Substitutions in a minibinder against a DUF1122 protein

The target is a DUF1122 domain-containing protein from an Actinomycetes bacterium.

Target sequence: MRFLERRPGRAAGEARVVIADDRGAPVAHGLWFSGRPGRGLRPWADLVVTDHAVIADVVSELGPGGSIMVAYGGDETERALRRRVPPPATPLGLVLLEAGCRWFKDWYYPEGGREGGTKLQGTIPLDASRRVRAEAALAEEIDRFLEASPRPEDRGRARAALEILGRAGQRR

Starting minibinder sequence: MESFDLKDPEDRVRLRYRFYQVVLEALENGEDVDEVVEKFYKKYGVTPEFQKNLRKLADFMEKQN

Predicted structure:
């Protein structure tokens, strides 16, 4: 990925960004807040993303302790969240999980629209201990969801999420 | 300098990030998160609806350790 634009914004550490893929096509835009690990200021990117393939690169750039907020709405991720599918088992959440996020928060503020309120947050563990705890909690949540006999499409993604979590645990 | 217009989508992002920083500092310093959150709502005139969303973020952050 590349920054086509990275212009200082209104707040300290804020930048307005336009992000392109390796071919130069714009694939995300929004606000990027620089942080400093170890000072209680964590990096944070709040983005409208048009090609989810870029999310892995964004998560890599943010690093441990960082958060990405990705707009959603009018899509299968929104429908799945409304059905109470665990976030990492939704289409967008699975991409965030595979990229390295281990904590998820759905922001549903419909008056705010995609830019202001309807976001899925993924947070990258600060260290291995936090990652292990988060992975265990996610696996338990997804196992309980699968026991409730969910729809076939939701089961497929939930199993994919468990496979990602299983691979991460074995690498320790 | 840090007033936020909650009708502006970008100011909602800035408010969330500012809240995140304030709560993160409270957690790291062992401060009372509930007191910090209430002061934040008063300082920035956060509407009751947006308070619900921010409270959920604070609860989420407390569980991430």
């Amino acid at each position: 990925m590349r920054f086509l634009e990275r212009r200082p914004g209104r707040a300290a550490g804020e930048a307005r960004v336009v992000i392109a893929d390796d071919r130069g096509a714009p694939v995300a835009h929004g606000l990027w807040f620089s942080g400093r690990p170890g000072r209680g200021l964590r990096p944070w990117a709040d983005l409208v993303v048009t090609d989810h393939a870029v999310i892995a690169d964004v998560v890599s750039e943010l690093g441990p302790g960082g958060s990405i907020m990705v707009a959603y709405g009018g899509d299968e991720t929104e429908r799945a969240l409304r059905r109470r599918v665990p976030p990492p088992a939704t289409p967008l959440g699975l991409v965030l999980l595979e990229a390295g996020c281990r904590w998820f928060k759905d922001w549903y503020y419909p008056e705010g629209g995609r830019e202001g309120g309807t976001k899925l947050q993924g947070t990258i563990p600060l260290d291995a201990s936090r990652r292990v705890r988060a992975e265990a909690a996610l696996a338990e949540e997804i196992d309980r969801f699968l026991e409730a006999s969910p729809r076939p499409e939701d089961r497929g993604r939930a199993r994919a999420a468990l496979e990602i979590l299983g691979r991460a645990g074995q690498r320790r | 300098m840090e007033s936020f217009d909650l009708k502006d989508p970008e100011d909602r992002v800035r408010l969330r990030y500012r809240f995140y920083q304030v709560v993160l500092e409270a957690l790291e310093n062992g401060e009372d998160v509930d007191e910090v959150v209430e002061k934040f709502y008063k300082k920035y005139g956060v509407t009751p609806e947006f308070q619900k969303n921010l409270r959920k973020l604070a609860d989420f952050m407390e569980k991430q350790n």

All structures and outcomes here are computed predictions, and none has been checked by experiment.

The first candidate gives the binder isoleucine in place of Gln21 and tyrosine in place of Glu28. Predicted binding after these substitutions is greatly reduced. Originally, these helix 1 residues lie beside a target loop, Gln21 against its Leu41 and Glu28 grazing its Arg39, Gly40 and Arg42. The candidate cannot be placed reliably, so the cause is unclear. The starting sequence remains the working design.

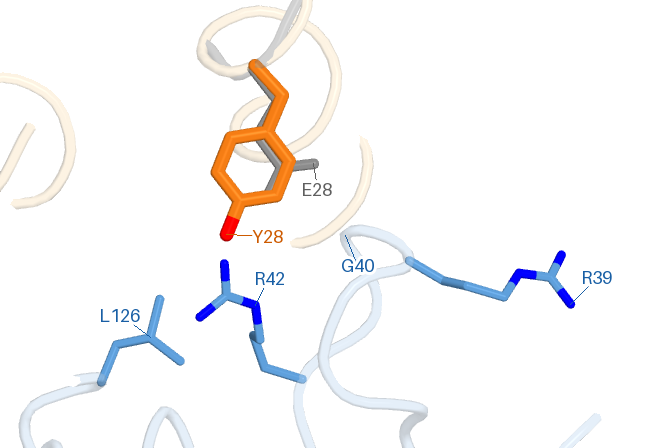
Tyrosine in place of Glu28, overlaid on the earlier pose near target Arg39 and Arg42, with the old side chain gray, the new orange and target residues blue. Each close-up shows one of several predicted models, with close polar atoms joined by dashes; the text counts only contacts that most of the models share.

Introducing lysine in place of Arg14 and isoleucine in place of Gln64 sharply decreases predicted affinity. Binder Arg14 ordinarily forms a salt bridge with target Glu14, while Gln64, in binder helix 3, rests on target Trp103. Lysine keeps the charge, but no dependable complex emerges, and neither substitution can be singled out.

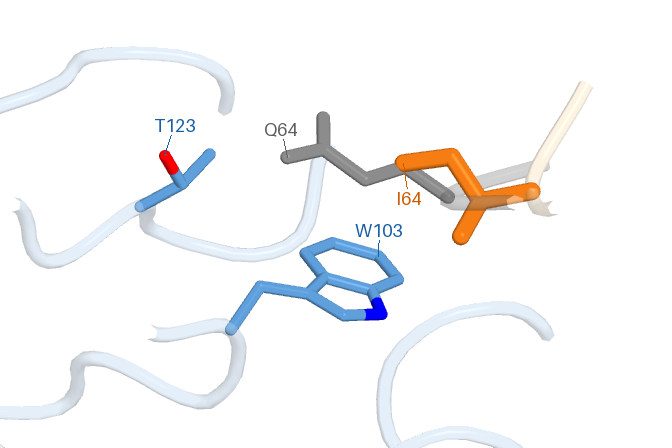
Isoleucine in place of Gln64, overlaid on the earlier pose near target Trp103 and Thr123.

Against the target, the form with threonine in place of Gln64 and phenylalanine in place of Asn65 is predicted to perform on a par with the working design. Threonine still meets target Trp103, and phenylalanine reaches target Thr123. Packing lost along binder helix 1 may offset the gains, and neither substitution is kept.

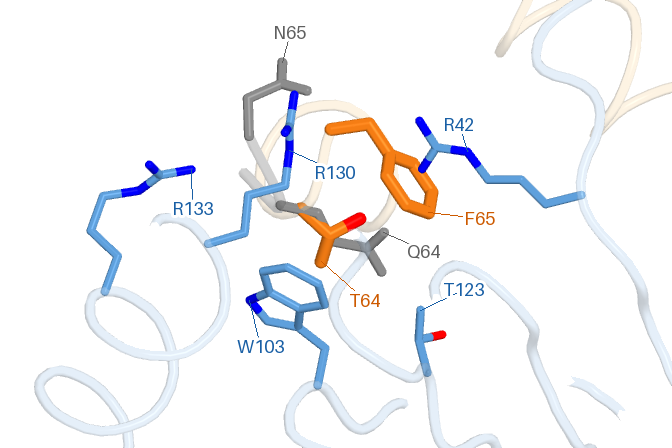
Threonine and phenylalanine in place of Gln64 and Asn65, near target Trp103 and Thr123.

Assessed with glutamate in place of Lys56, the binder is predicted to outperform the working design. The helix 3 lysine only brushes target Lys105, another positive residue, whereas glutamate forms a salt bridge with it. Complementary charge probably explains the gain, even though binder Arg16 loses its bridge to target Asp46. Glu56 joins the working design.

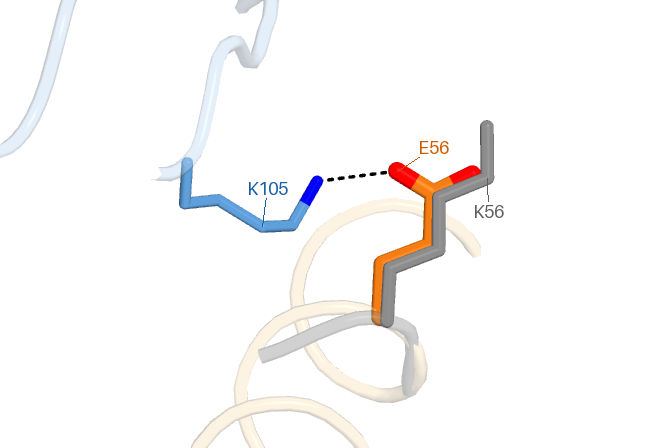
Glutamate in place of Lys56, beside target Lys105.

Here glutamate in place of Arg14 and tyrosine in place of Phe50 are examined. Modelled binding is greatly diminished. Binder position 14 now presents a negative charge to target Glu14, likely turning attraction into repulsion. Position 50 trades packing against target Tyr109 for contact with target Arg114 and a hydrogen bond to target Glu115. Both substitutions are dropped.

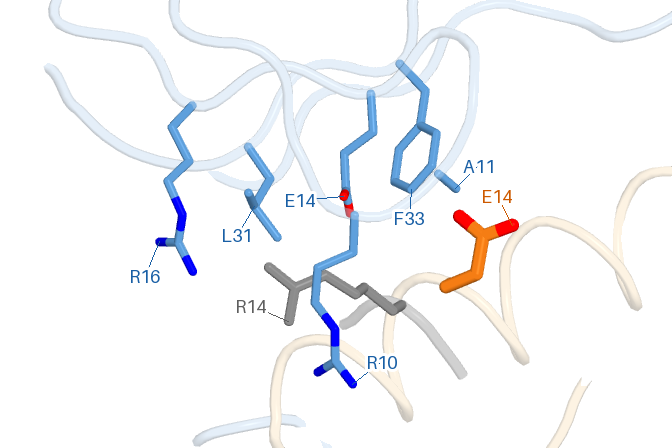
Glutamate in place of Arg14, near target Arg10, Glu14 and Arg16.

Once leucine is in place of Arg14, affinity is expected to be much lower, and the binder keeps its arginine. Leucine removes a positive charge near target Arg10 and Arg16, but cannot pair with target Glu14. No trustworthy arrangement is found, yet this lone substitution suggests that arginine's bridge and packing outweigh the nearby repulsion.

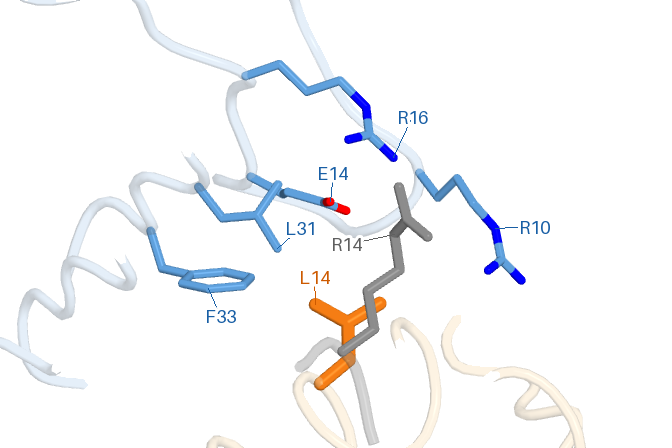
Leucine in place of Arg14, near target Arg10, Glu14 and Phe33.

With aspartate in place of Glu49, predicted binding is essentially unchanged. Neither acidic side chain holds a lasting contact with the target in this background, so the shortening plausibly matters little. The working design stays as it is.

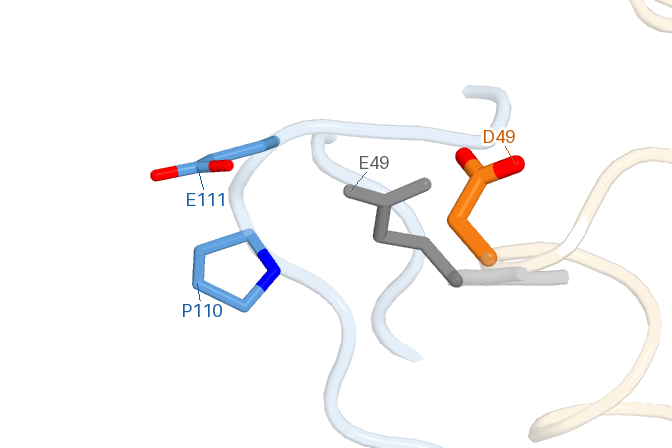
Aspartate in place of Glu49, with target Pro110 and Glu111.

Introducing isoleucine in place of Leu6 and phenylalanine in place of Tyr20 leaves computed affinity about the same. Binder loop position 6 has no consistent target partner either way. Both rings at position 20 lie against target Arg42 and Trp44, suggesting that the hydroxyl is dispensable. Neither substitution is adopted.

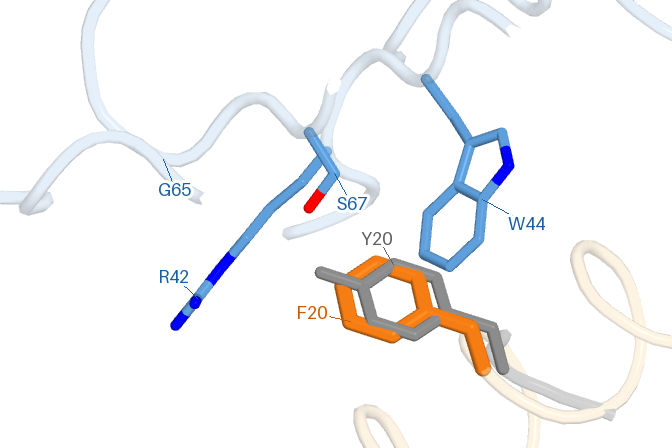
Phenylalanine in place of Tyr20, beside target Arg42 and Trp44.

The candidate with methionine in place of Arg14 and proline in place of Glu28 is predicted to perform far worse than the working design and is discarded. The replaced residues form salt bridges with target Glu14 and Arg42, respectively. Neither newcomer can do that, and proline may also distort helix 1, although the candidate's placement is too uncertain to confirm either explanation.

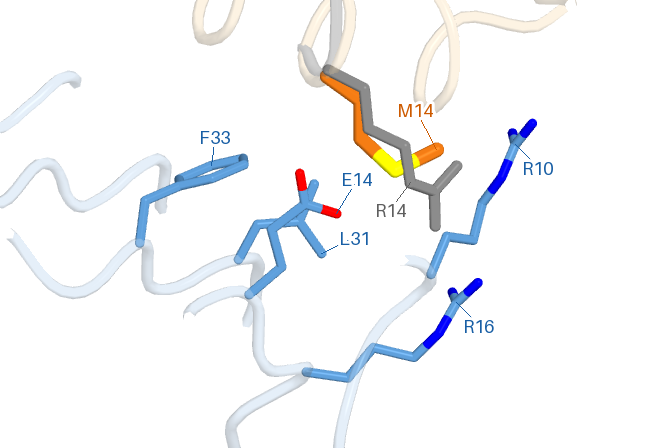
Methionine in place of Arg14, near target Arg10, Glu14 and Phe33.

Assessed with histidine in place of Glu2, the binder is modelled to perform like the working design, which is retained. Neither residue engages the target steadily from this loop, consistent with a position outside the interface.

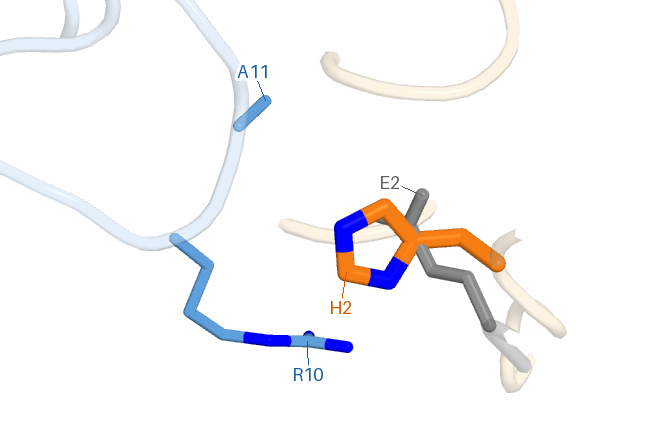
Histidine in place of Glu2, with target Arg10 and Ala11.

Here the substitutions are tyrosine in place of Glu10 and phenylalanine in place of Tyr17. Predicted binding is much weaker. The new tyrosine touches target Arg10, Arg16 and Leu31 but forfeits the salt bridge to that Arg16. Phenylalanine keeps target Trp44, exchanges target Phe33 for Met69, and loses the hydrogen bond to the target's Arg42 backbone. Either polar loss could be costly, and the pair is rejected.

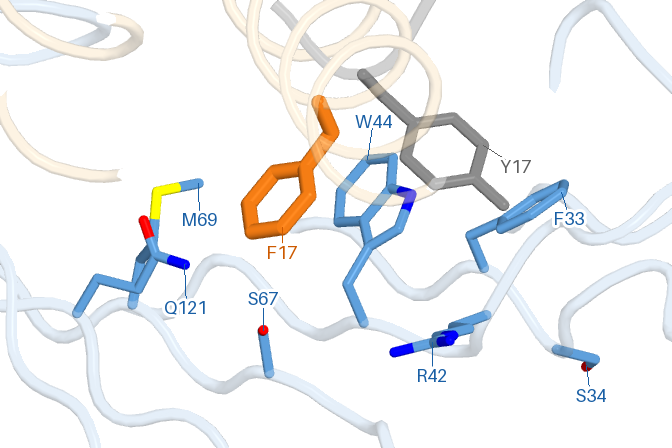
Phenylalanine in place of Tyr17, among target Phe33, Arg42, Trp44 and Met69.

Once the binder has glutamate in place of Tyr17 and methionine in place of Glu28, affinity is expected to be far lower. Glutamate still meets target Phe33 and Trp44 but loses the backbone hydrogen bond, and its charge probably suits those rings poorly. Methionine gives up the salt bridge to target Arg42 without finding another partner. Neither is kept.

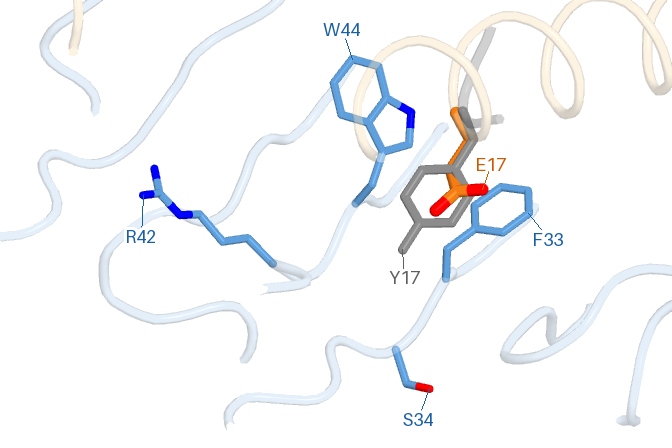
Glutamate in place of Tyr17, near target Phe33, Arg42 and Trp44.

With arginine in place of Glu10 and lysine in place of Arg12, predicted binding is reduced. The new arginine retains target Leu31 and bridges to target Glu115, but brings a like charge to target Arg16, which may cost more than it gains. Lysine loses only glancing contacts with target Tyr109 and Gly112. The working design stands.

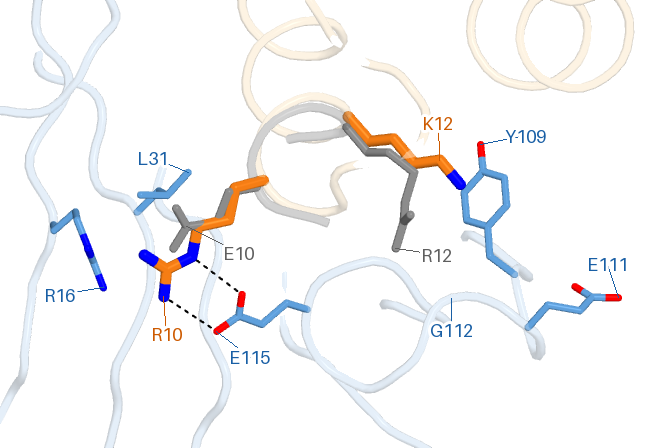
Arginine and lysine in place of Glu10 and Arg12, near target Arg16, Tyr109 and Glu115.

Introducing asparagine in place of Gln21 and methionine in place of Gln64 increases predicted affinity. Asparagine preserves contact with target Leu41, while the flexible, nonpolar methionine covers target Thr123 as well as Trp103. Elsewhere, binder Arg14 reaches target Phe33, binder Glu49 pairs with target Arg114, and binder Asn53 hydrogen-bonds to target Tyr109. Credit cannot be divided, and both substitutions enter the working design.

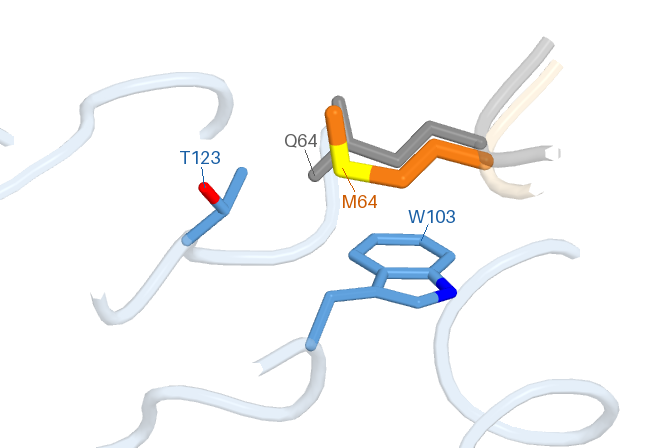
Methionine in place of Gln64, beside target Trp103 and Thr123.

Against the target, the form with aspartate in place of both Glu10 and Glu49 is predicted to perform better than the working design, and replaces it. Binder Asp10 preserves the bridge to target Arg16 and the contact with target Leu31, while binder Asp49 loses the bridge to target Arg114. Binder Arg14 no longer sits close to target Arg16, perhaps easing repulsion, but the contacts do not clearly explain the gain.

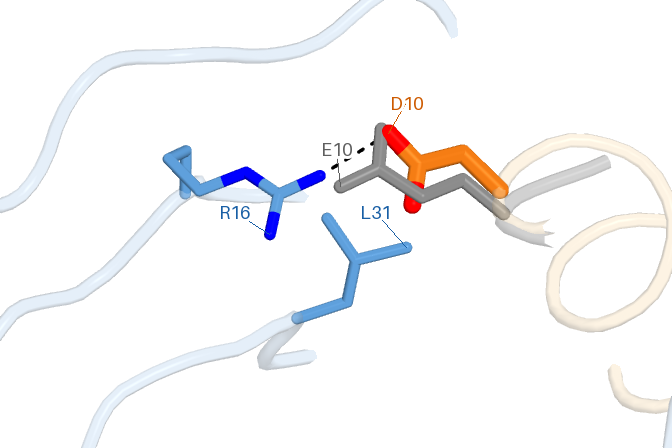
Aspartate in place of Glu10, beside target Arg16 and Leu31.

Assessed with valine in place of Ser3 and glutamate in place of Asn53, the binder is predicted to underperform the working design. Valine's backbone gains a hydrogen bond to target Arg10. Glutamate still lies against target Trp107 and Tyr109, but loses asparagine's hydrogen bond to the latter and approaches target Glu115. That repulsion may outweigh contacts gained elsewhere, and the pair is set aside.

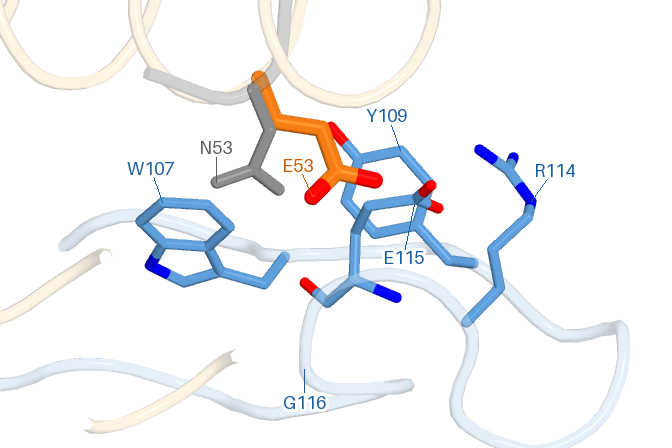
Glutamate in place of Asn53, near target Trp107, Tyr109 and Glu115.

Here glutamine in place of Asn21 and phenylalanine in place of Leu57 are examined. Computed binding is diminished, so neither is carried forward. Both amides touch target Leu41. Phenylalanine adds target Trp44 and Gln121 to leucine's contact with Trp107, but binder Glu56 and Phe60 lose packing against target Trp107 and Gln121, respectively. The larger ring may crowd its neighbours, though its effect is not isolated.

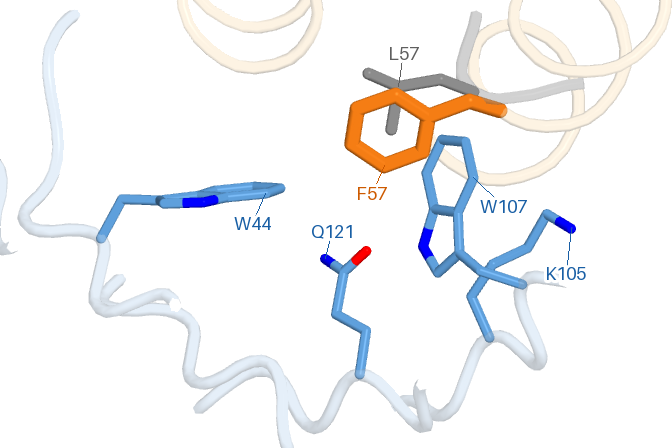
Phenylalanine in place of Leu57, among target Trp44, Trp107 and Gln121.

The best design overall carries Asp10, Asn21, Asp49, Glu56 and Met64. It is predicted to bind far better than the starting design, with a confidently modelled interface.

Final sequence: MESFDLKDPDDRVRLRYRFYNVVLEALENGEDVDEVVEKFYKKYGVTPDFQKNLRELADFMEKMN

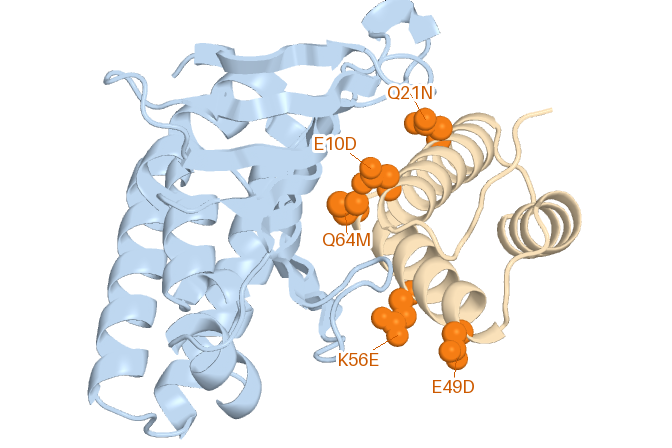
The final complex, with the target pale blue, the binder pale orange and side chains that differ from the start as orange spheres.

Along binder helix 1, the predictions favor matched charges: Asp10 facing target Arg16, Asp11 facing target Arg10, Arg14 facing target Glu14, and Glu28 facing target Arg42. Binder Val13 and Tyr17 cover the target's Leu31, Phe33 and Trp44, with the tyrosine also hydrogen-bonding to the target backbone. Binder position 20 accepts tyrosine or phenylalanine, and Asn21 sits against target Leu41.

Along binder helix 3, they favor neutral, polar Asn53 beside target Tyr109, acidic Glu56 opposite target Lys105, and nonpolar Leu57, Phe60 and Met64 over the target surface around Trp103 and Trp107. They discourage replacing binder Arg14 and, on the less direct evidence of paired substitutions, removing Tyr17 or Glu28, giving up the acid at position 10, adding one at position 53, or enlarging Leu57.